Nanobody designs against the TfoX C-terminal domain-containing protein from Gimesia

Target sequence: MAADALQDSIPIEKLRNLGPKSAHWLQQVGIRTCGDLKQTGAVAAYLLVKQQQTRCSLNLLYALQGALTGVHWNQLTEKTRQQLRAEARSE

Starting nanobody, numbered sequentially along the chain: QVQLVESGGGVVQTGDSLMLSCTVSGHTFKRAVIGWFRQTPRKQREFVAAIEWTDGSTIYGNSVKGRFTVSRDNAKNMVYLRMNSLKPEDTAVYFCAVGPRVGNREPELIMYLYWGQGTQVTVSS

Structure prediction before any mutation:
Amino acid sequence: MAADALQDSIPIEKLRNLGPKSAHWLQQVGIRTCGDLKQTGAVAAYLLVKQQQTRCSLNLLYALQGALTGVHWNQLTEKTRQQLRAEARSE
Amino acid sequence: QVQLVESGGGVVQTGDSLMLSCTVSGHTFKRAVIGWFRQTPRKQREFVAAIEWTDGSTIYGNSVKGRFTVSRDNAKNMVYLRMNSLKPEDTAVYFCAVGPRVGNREPELIMYLYWGQGTQVTVSS
């Protein structure tokens, strides 16, 4: 099952939705594995990357959420995207 | 809105004690780390101490270990830095900051997302 395939030790560069650039950005802020990402959360991880990378967009936020839940980022509902954006702005 | 407000800074003498406070509100991190940093005009911000909000675990920078104590009061949303045996070298602007806990790594500057405005501590000879 897709959720079972996201074991904590899986390197961040092997997660769905994440390319080499975004994986590198996450590694620079200390997020190296799926477990690190689960502990940090999609919104906080996005904010850490955005703090260091001016080119970072909301697409990373959606990609991170999709990676954690096992779906492609373009299949996130608009309700979910709105919730993510709201959380990212309130912090 | 995330807010951090430091207080308790001032001018003291070598050997004195001083306690800094930081009010931390508005964050939604699953596991928060609150850290103290300090800065002089010619240097990068230096890690002083940090405390994990939920479990209370602490980490200290080598230059302050044994002299400074970080603590928290979850009910009051406060973090404290008790500074004992102060030296002129401790003169700096002290900042509190909050970020998410990322793995088991020691706190680094880049892991803190929100920062207070800072409070000046001056230790006279």

All structures and outcomes here were computed, and none has been checked by experiment.

Design 1. G26D+Y114L underperformed the starting nanobody in silico. In CDR3, Y114 had packed against target E91 and hydrogen-bonded to its backbone, while G26 in CDR1 only brushed target S90. The variant had no reliable pose. Losing the tyrosine or bringing an acid near E91 could each have been responsible, and the start remained the incumbent.

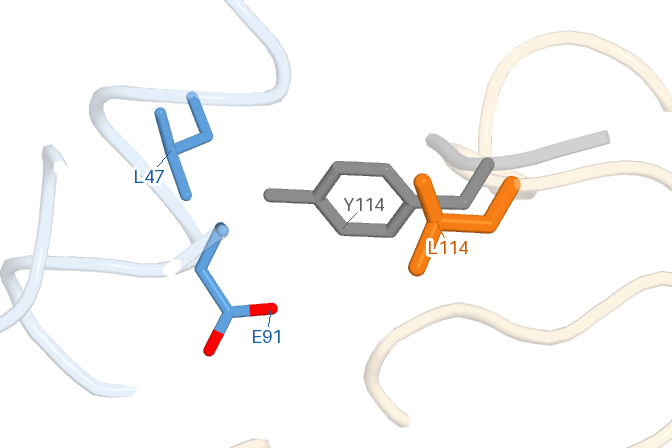
Y114L beside target L47 and E91, with the old side chain in gray, the new one in orange and target residues in blue. The close-ups each come from a single predicted structure, whose polar contacts are dashed; the text counts only contacts that most of the models share.

Design 2. R101G was predicted to diminish binding. This CDR3 arginine had only grazed target Q39 and T40, yet without it the nanobody could not be placed confidently. Such light contacts explain little. Glycine may have loosened the loop, or the positive charge may have mattered.

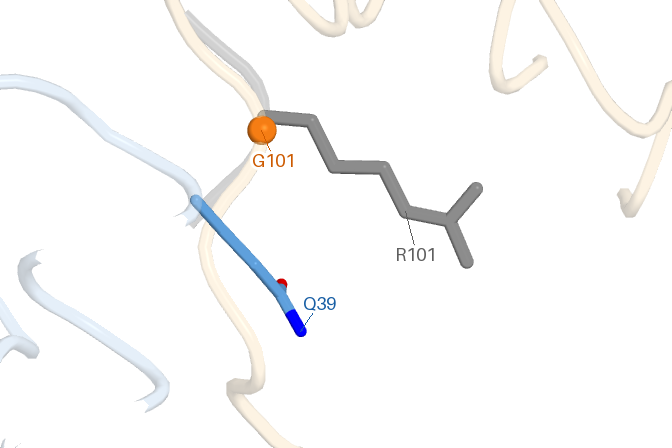
R101G near target Q39.

Design 3. With R31E+Y114S, predicted affinity fell and no dependable pose emerged. R31 in CDR1 had lain at the edge of target Q39, and its charge was now reversed. Serine kept a hydroxyl at 114 but lacked the ring that had rested on target E91. Y114 had again changed in company, so its share was unknown.

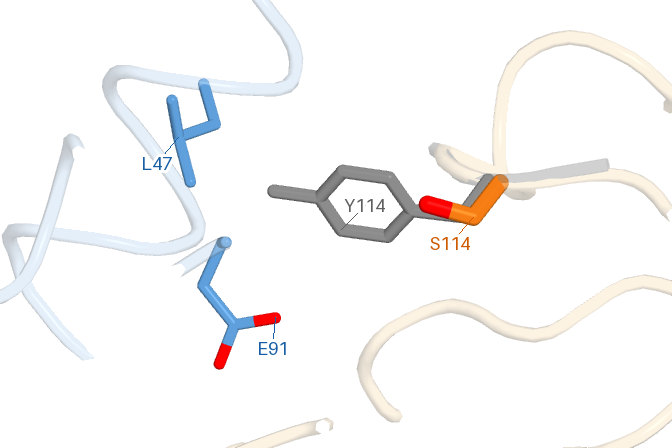
Y114S with target L47 and E91.

Design 4. R105G+I110M was predicted to be tolerated, about level with the incumbent, which stayed. Glycine removed a CDR3 charge that had sat close to the like-charged target R32. However, M110 did not keep the isoleucine's packing on target V29 and Q52 or its backbone hydrogen bond to Q51. Binder M111 instead settled on target L48 and Q52, binder T28 traded its backbone bond to target E91 for a hydrogen bond to E87, and binder P100 left target T40. Gains and losses may have cancelled.

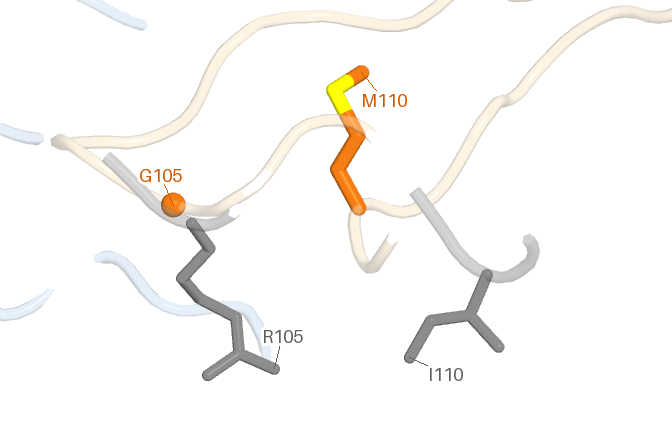
I110M and R105G, with the old binder laid onto the new pose and no target residue close enough to draw.

Design 5. R31Y+P100Q+Y112N was predicted to be severely damaging and yielded no credible pose. P100 in CDR3 had packed on target T40, A44 and L48, whereas R31 and Y112 had only skimmed target Q39 and Q51. A flexible, polar glutamine on that largely nonpolar patch was the likeliest culprit, though it was not tested alone.

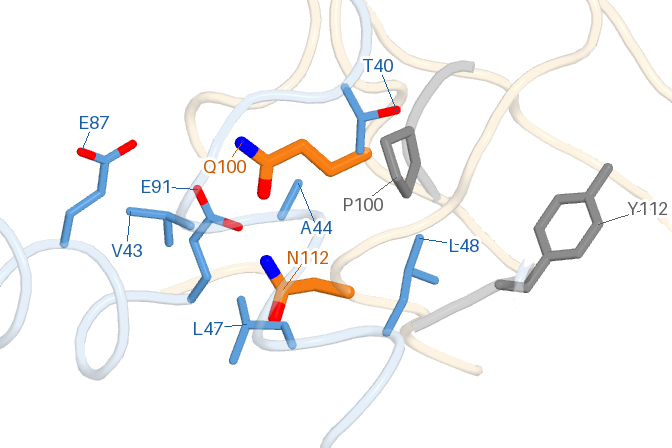
P100Q and Y112N laid onto the earlier design's pose, near target T40, A44, L47 and L48.

Design 6. Predicted affinity fell sharply with T28V+F29R+R101N, leaving the pose unresolved. In CDR1, valine lacked the hydroxyl of T28, which had hydrogen-bonded to target E91, and arginine put a charge where F29 had packed on target A44 and E91. Position 101 also lost its long basic side chain. Any of these could have contributed.

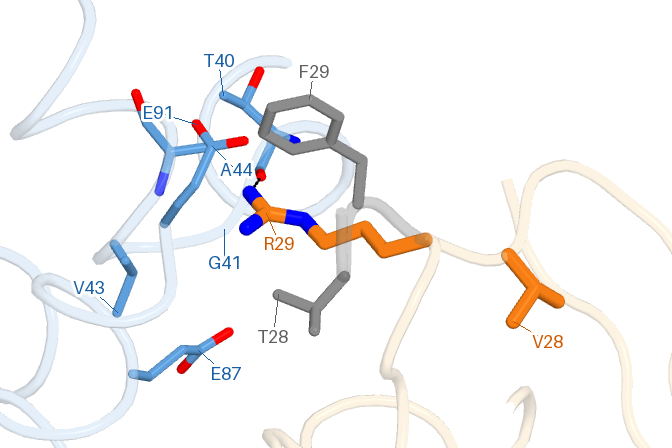
F29R and T28V near target A44, E87 and E91.

Design 7. L109E+I110M+L113I, all in CDR3, outperformed the start in silico and became the incumbent. M110 preserved the packing on target V29 and Q52 and the backbone bond to Q51. I113 stayed on target L47 and L48, a natural match for an aliphatic side chain, but no longer packed on Q51. Like the leucine before it, E109 made no lasting contact. The contacts did not explain the gain, and no swap could be credited alone. Binder T28 and Y114 lost their hydrogen bonds to target E91, suggesting that these were dispensable.

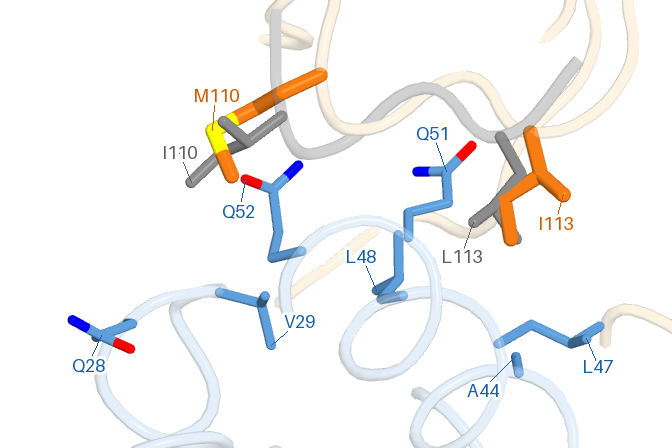
I110M and L113I against target V29, L47, L48, Q51 and Q52.

Design 8. T28D+R31K+V102I was predicted to diminish binding relative to the new incumbent. Binder T28 had packed on target E87, and aspartate lost that contact, perhaps through repulsion between the acids. K31 only brushed target Q39, where arginine had packed. In CDR3, the larger I102 kept target G30 but exchanged I31 for L48. The cost may have been spread over these small changes.

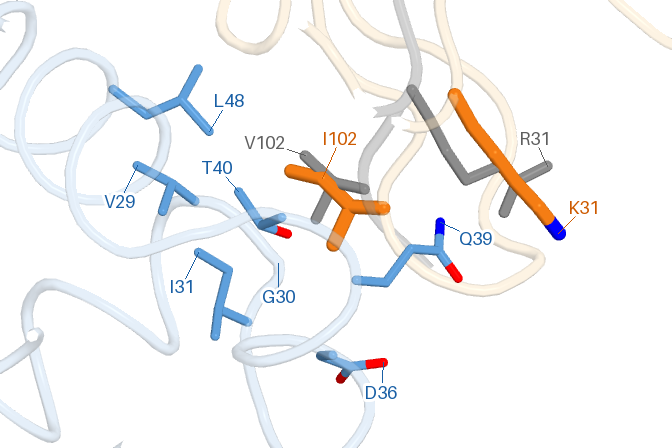
V102I and R31K near target G30, I31, Q39 and L48.

Design 9. V102I+G103Y+Y112W badly underperformed in silico, with no trustworthy pose. Each swap enlarged a CDR3 residue. V102 had fitted against target G30 and I31, G103 had lain just within reach of target D36 and Q39, and Y112 had grazed target Q51. Crowding was a plausible cause, but it could not be traced to one position.

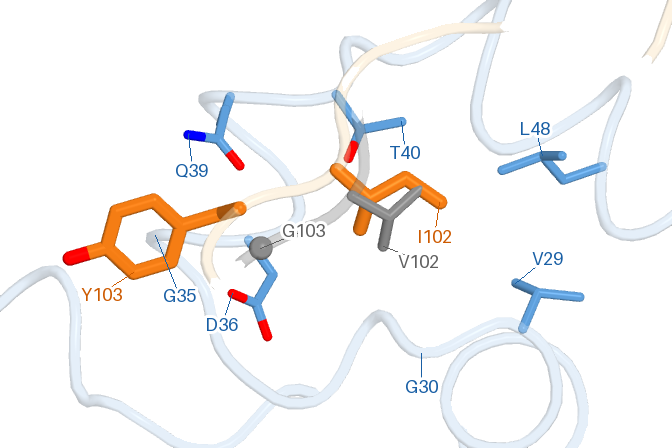
V102I and G103Y laid onto the earlier design's pose, near target G30, D36, Q39 and L48.

Design 10. G103R was predicted to boost binding and was carried into the next incumbent. Where glycine had hardly reached target D36, arginine formed a salt bridge with it. Elsewhere, binder K30 and R105 gained hydrogen bonds to the backbones of target K38 and Q28, respectively, and binder M111 packed on target V29. This swap stood alone, so the gain was its own, probably because a long, flexible cation could reach the acid and steady the loop.

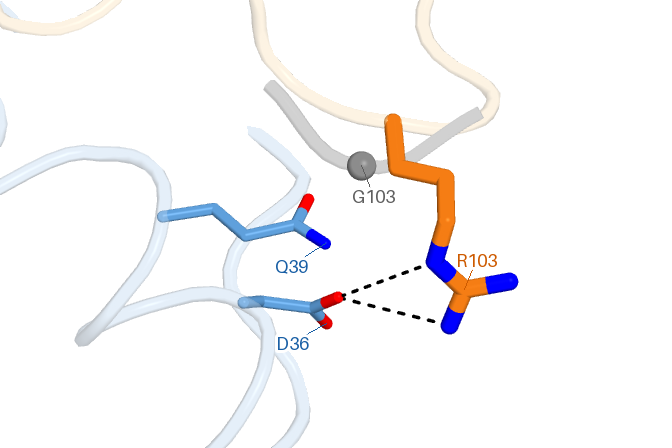
G103R beside target D36 and Q39.

Design 11. Predicted affinity fell with M110L. Leucine kept the backbone bond to target Q51 but lost the methionine's packing on Q52, and binder M111 came off target V29. A new hydrogen bond from binder R103 to target Q39 and packing of binder Y114 on target S90 did not compensate. Since isoleucine had also packed on Q52, the trouble seemed to be leucine's particular shape, not branching as such.

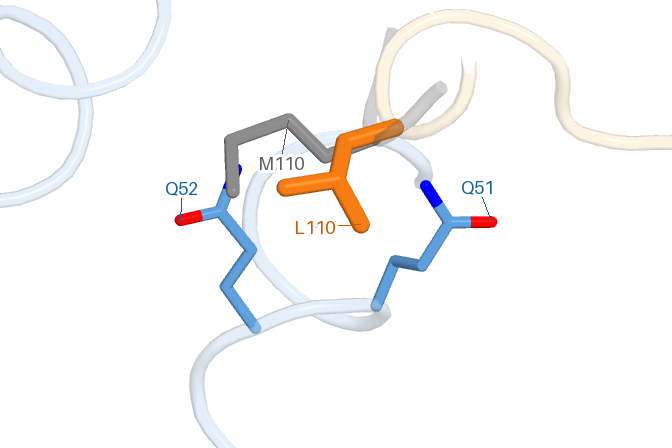
M110L beside target Q51 and Q52.

Design 12. P100D was predicted to be highly damaging, and the variant found no convincing pose. Proline had lain against target A44 and L48. Aspartate would put a charge on that nonpolar surface and release the backbone constraint of the ring. This single swap supported the suspicion raised by P100Q, that the site suits a compact, nonpolar residue.

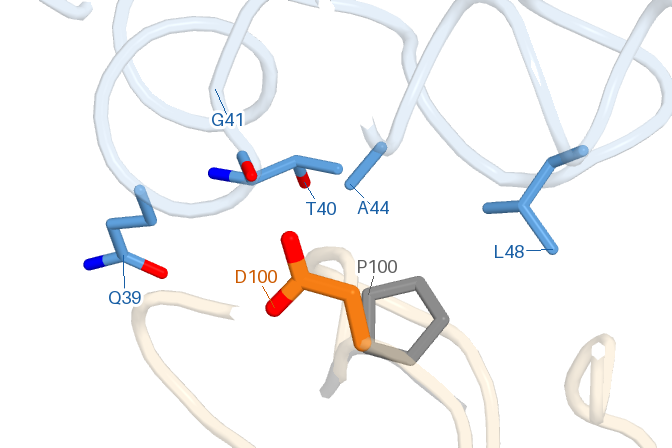
P100D laid onto the earlier design's pose, near target T40, A44 and L48.

Design 13. F29Y+K30L fell far short of the incumbent in silico and could not be positioned reliably. Tyrosine added a hydroxyl to the CDR1 ring that had packed on target A44, and leucine removed the amine of K30, which had hydrogen-bonded to the backbone of target K38. Either a poorly accommodated polar group or the missing donor could account for the result.

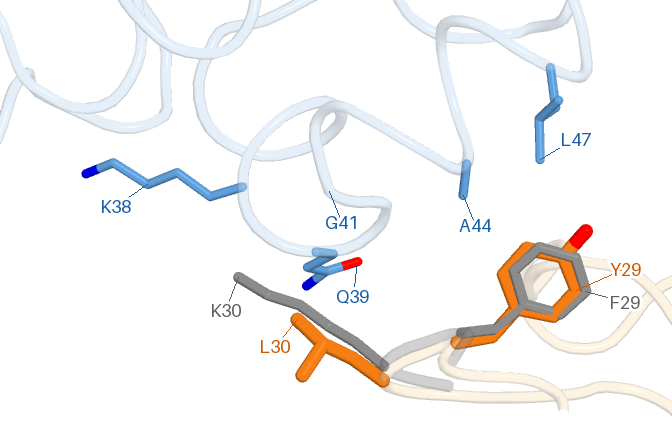
F29Y and K30L laid onto the earlier design's pose, near target K38, Q39 and A44.

Design 14. With R103Y+I113V+Y114E, predicted affinity dropped steeply and the pose became uncertain. Tyrosine could not form the salt bridge to target D36, and valine offered less surface to target L47 and L48. Glutamate replaced a ring that had hydrogen-bonded to target S90 and packed on E91, which would likely repel another acid. The effects could not be separated.

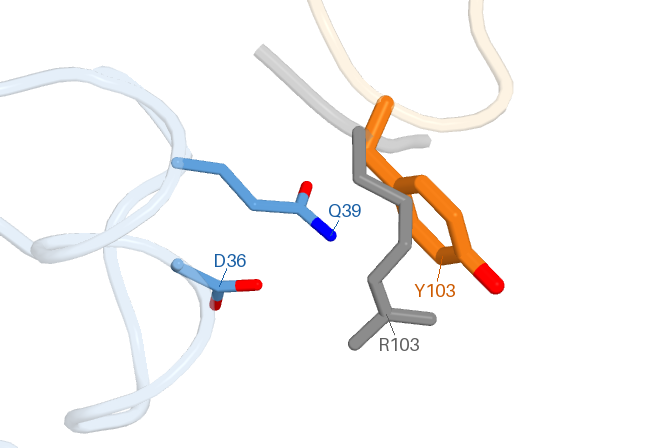
R103Y laid onto the earlier design's pose, beside target D36 and Q39.

Design 15. R101K+P107D was predicted to be advantageous and replaced the incumbent. K101 grazed target T40 much as arginine had, and neither residue at CDR3 position 107 held a steady contact, so the contacts left the gain unexplained. An effect on loop shape was possible. Unlike the earlier glycine and asparagine, lysine preserved a long, positive side chain at 101.

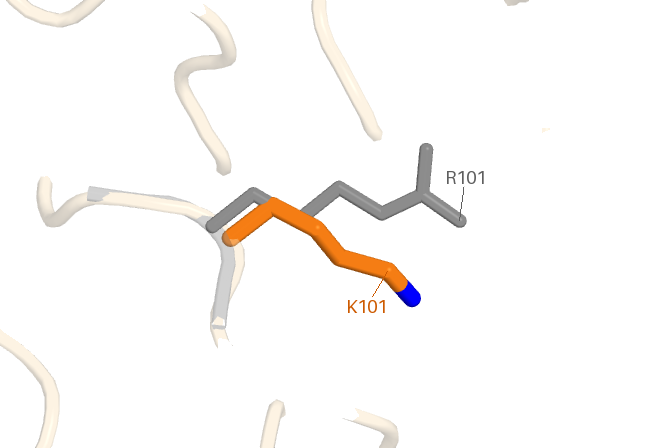
R101K, with no target residue close enough to draw.

Design 16. R103F+I113V was predicted to diminish binding greatly, and no firm pose remained. In the incumbent, R103 had bridged to target D36 while packing on target R32, despite their like charges. Phenylalanine could offer packing but no ion pair. Valine again shortened the side chain facing target L47 and L48, so, as in design 14, the two positions were confounded.

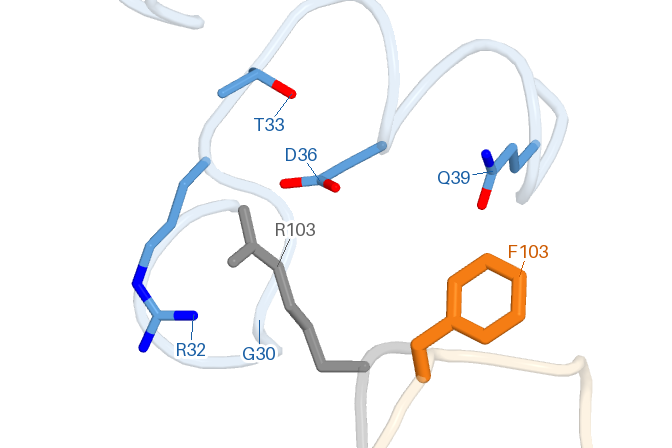
R103F near target R32, D36 and Q39.

Design 17. F29Y+M110A+Y112E underperformed by a wide margin in silico, without a reliable pose. Alanine removed most of the side chain that had packed on target V29 and Q52, and the ring facing target A44 again gained a hydroxyl. Y112 had bonded to target Q51 through its backbone, which glutamate could in principle also do, so any harm there was probably indirect.

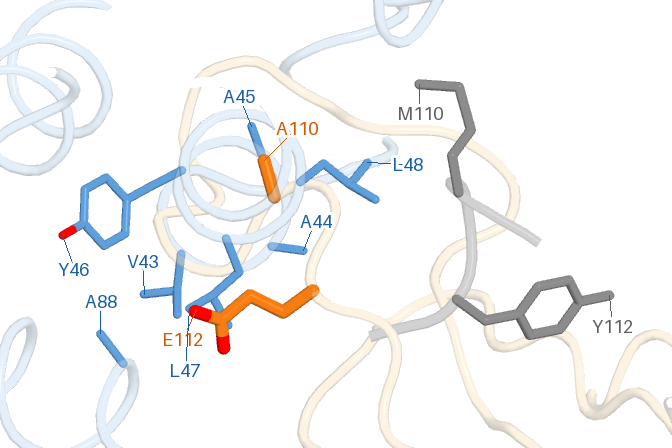
M110A and Y112E laid onto the earlier design's pose, near target A44, L47 and L48.

Design 15 was the best overall. It carried R101K+G103R+P107D+L109E+I110M+L113I, all in CDR3, had a confidently modelled interface and far outperformed the start in silico.

Final sequence: QVQLVESGGGVVQTGDSLMLSCTVSGHTFKRAVIGWFRQTPRKQREFVAAIEWTDGSTIYGNSVKGRFTVSRDNAKNMVYLRMNSLKPEDTAVYFCAVGPKVRNREDEEMMYIYWGQGTQVTVSS

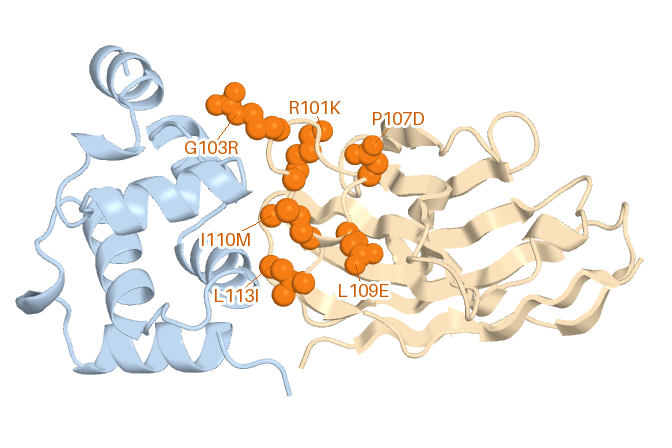
The final complex, with the target in pale blue, the binder in pale orange and the side chains that differ from the start as orange spheres.

The predictions favored nonpolar packing on the target's helices, joined by a salt bridge to target D36. The clearest single-swap evidence supported arginine at binder 103 for that bridge, proline at 100 against target T40, A44 and L48, and methionine over leucine at 110 against target V29 and Q52. A long basic residue was preferred at 101, despite its slight contact.

The rest of the interface had less direct support. Binder F29 covered target A44, V102 lay on target G30, I113 on target L47 and L48, and M111 on target V29. Binder K30 and R105 hydrogen-bonded to the target backbone at K38 and Q28, while the backbones of binder 110 and 112 held target Q51.

The predictions argued against acidic or polar residues at binder 100 and glycine at 101. Aromatics at 103, valine at 113, isoleucine at 102 and replacements of binder F29, R31, Y112 or Y114 also fared poorly, though only in combinations. Acids were accommodated at 107 and 109, which made no steady contact with the target.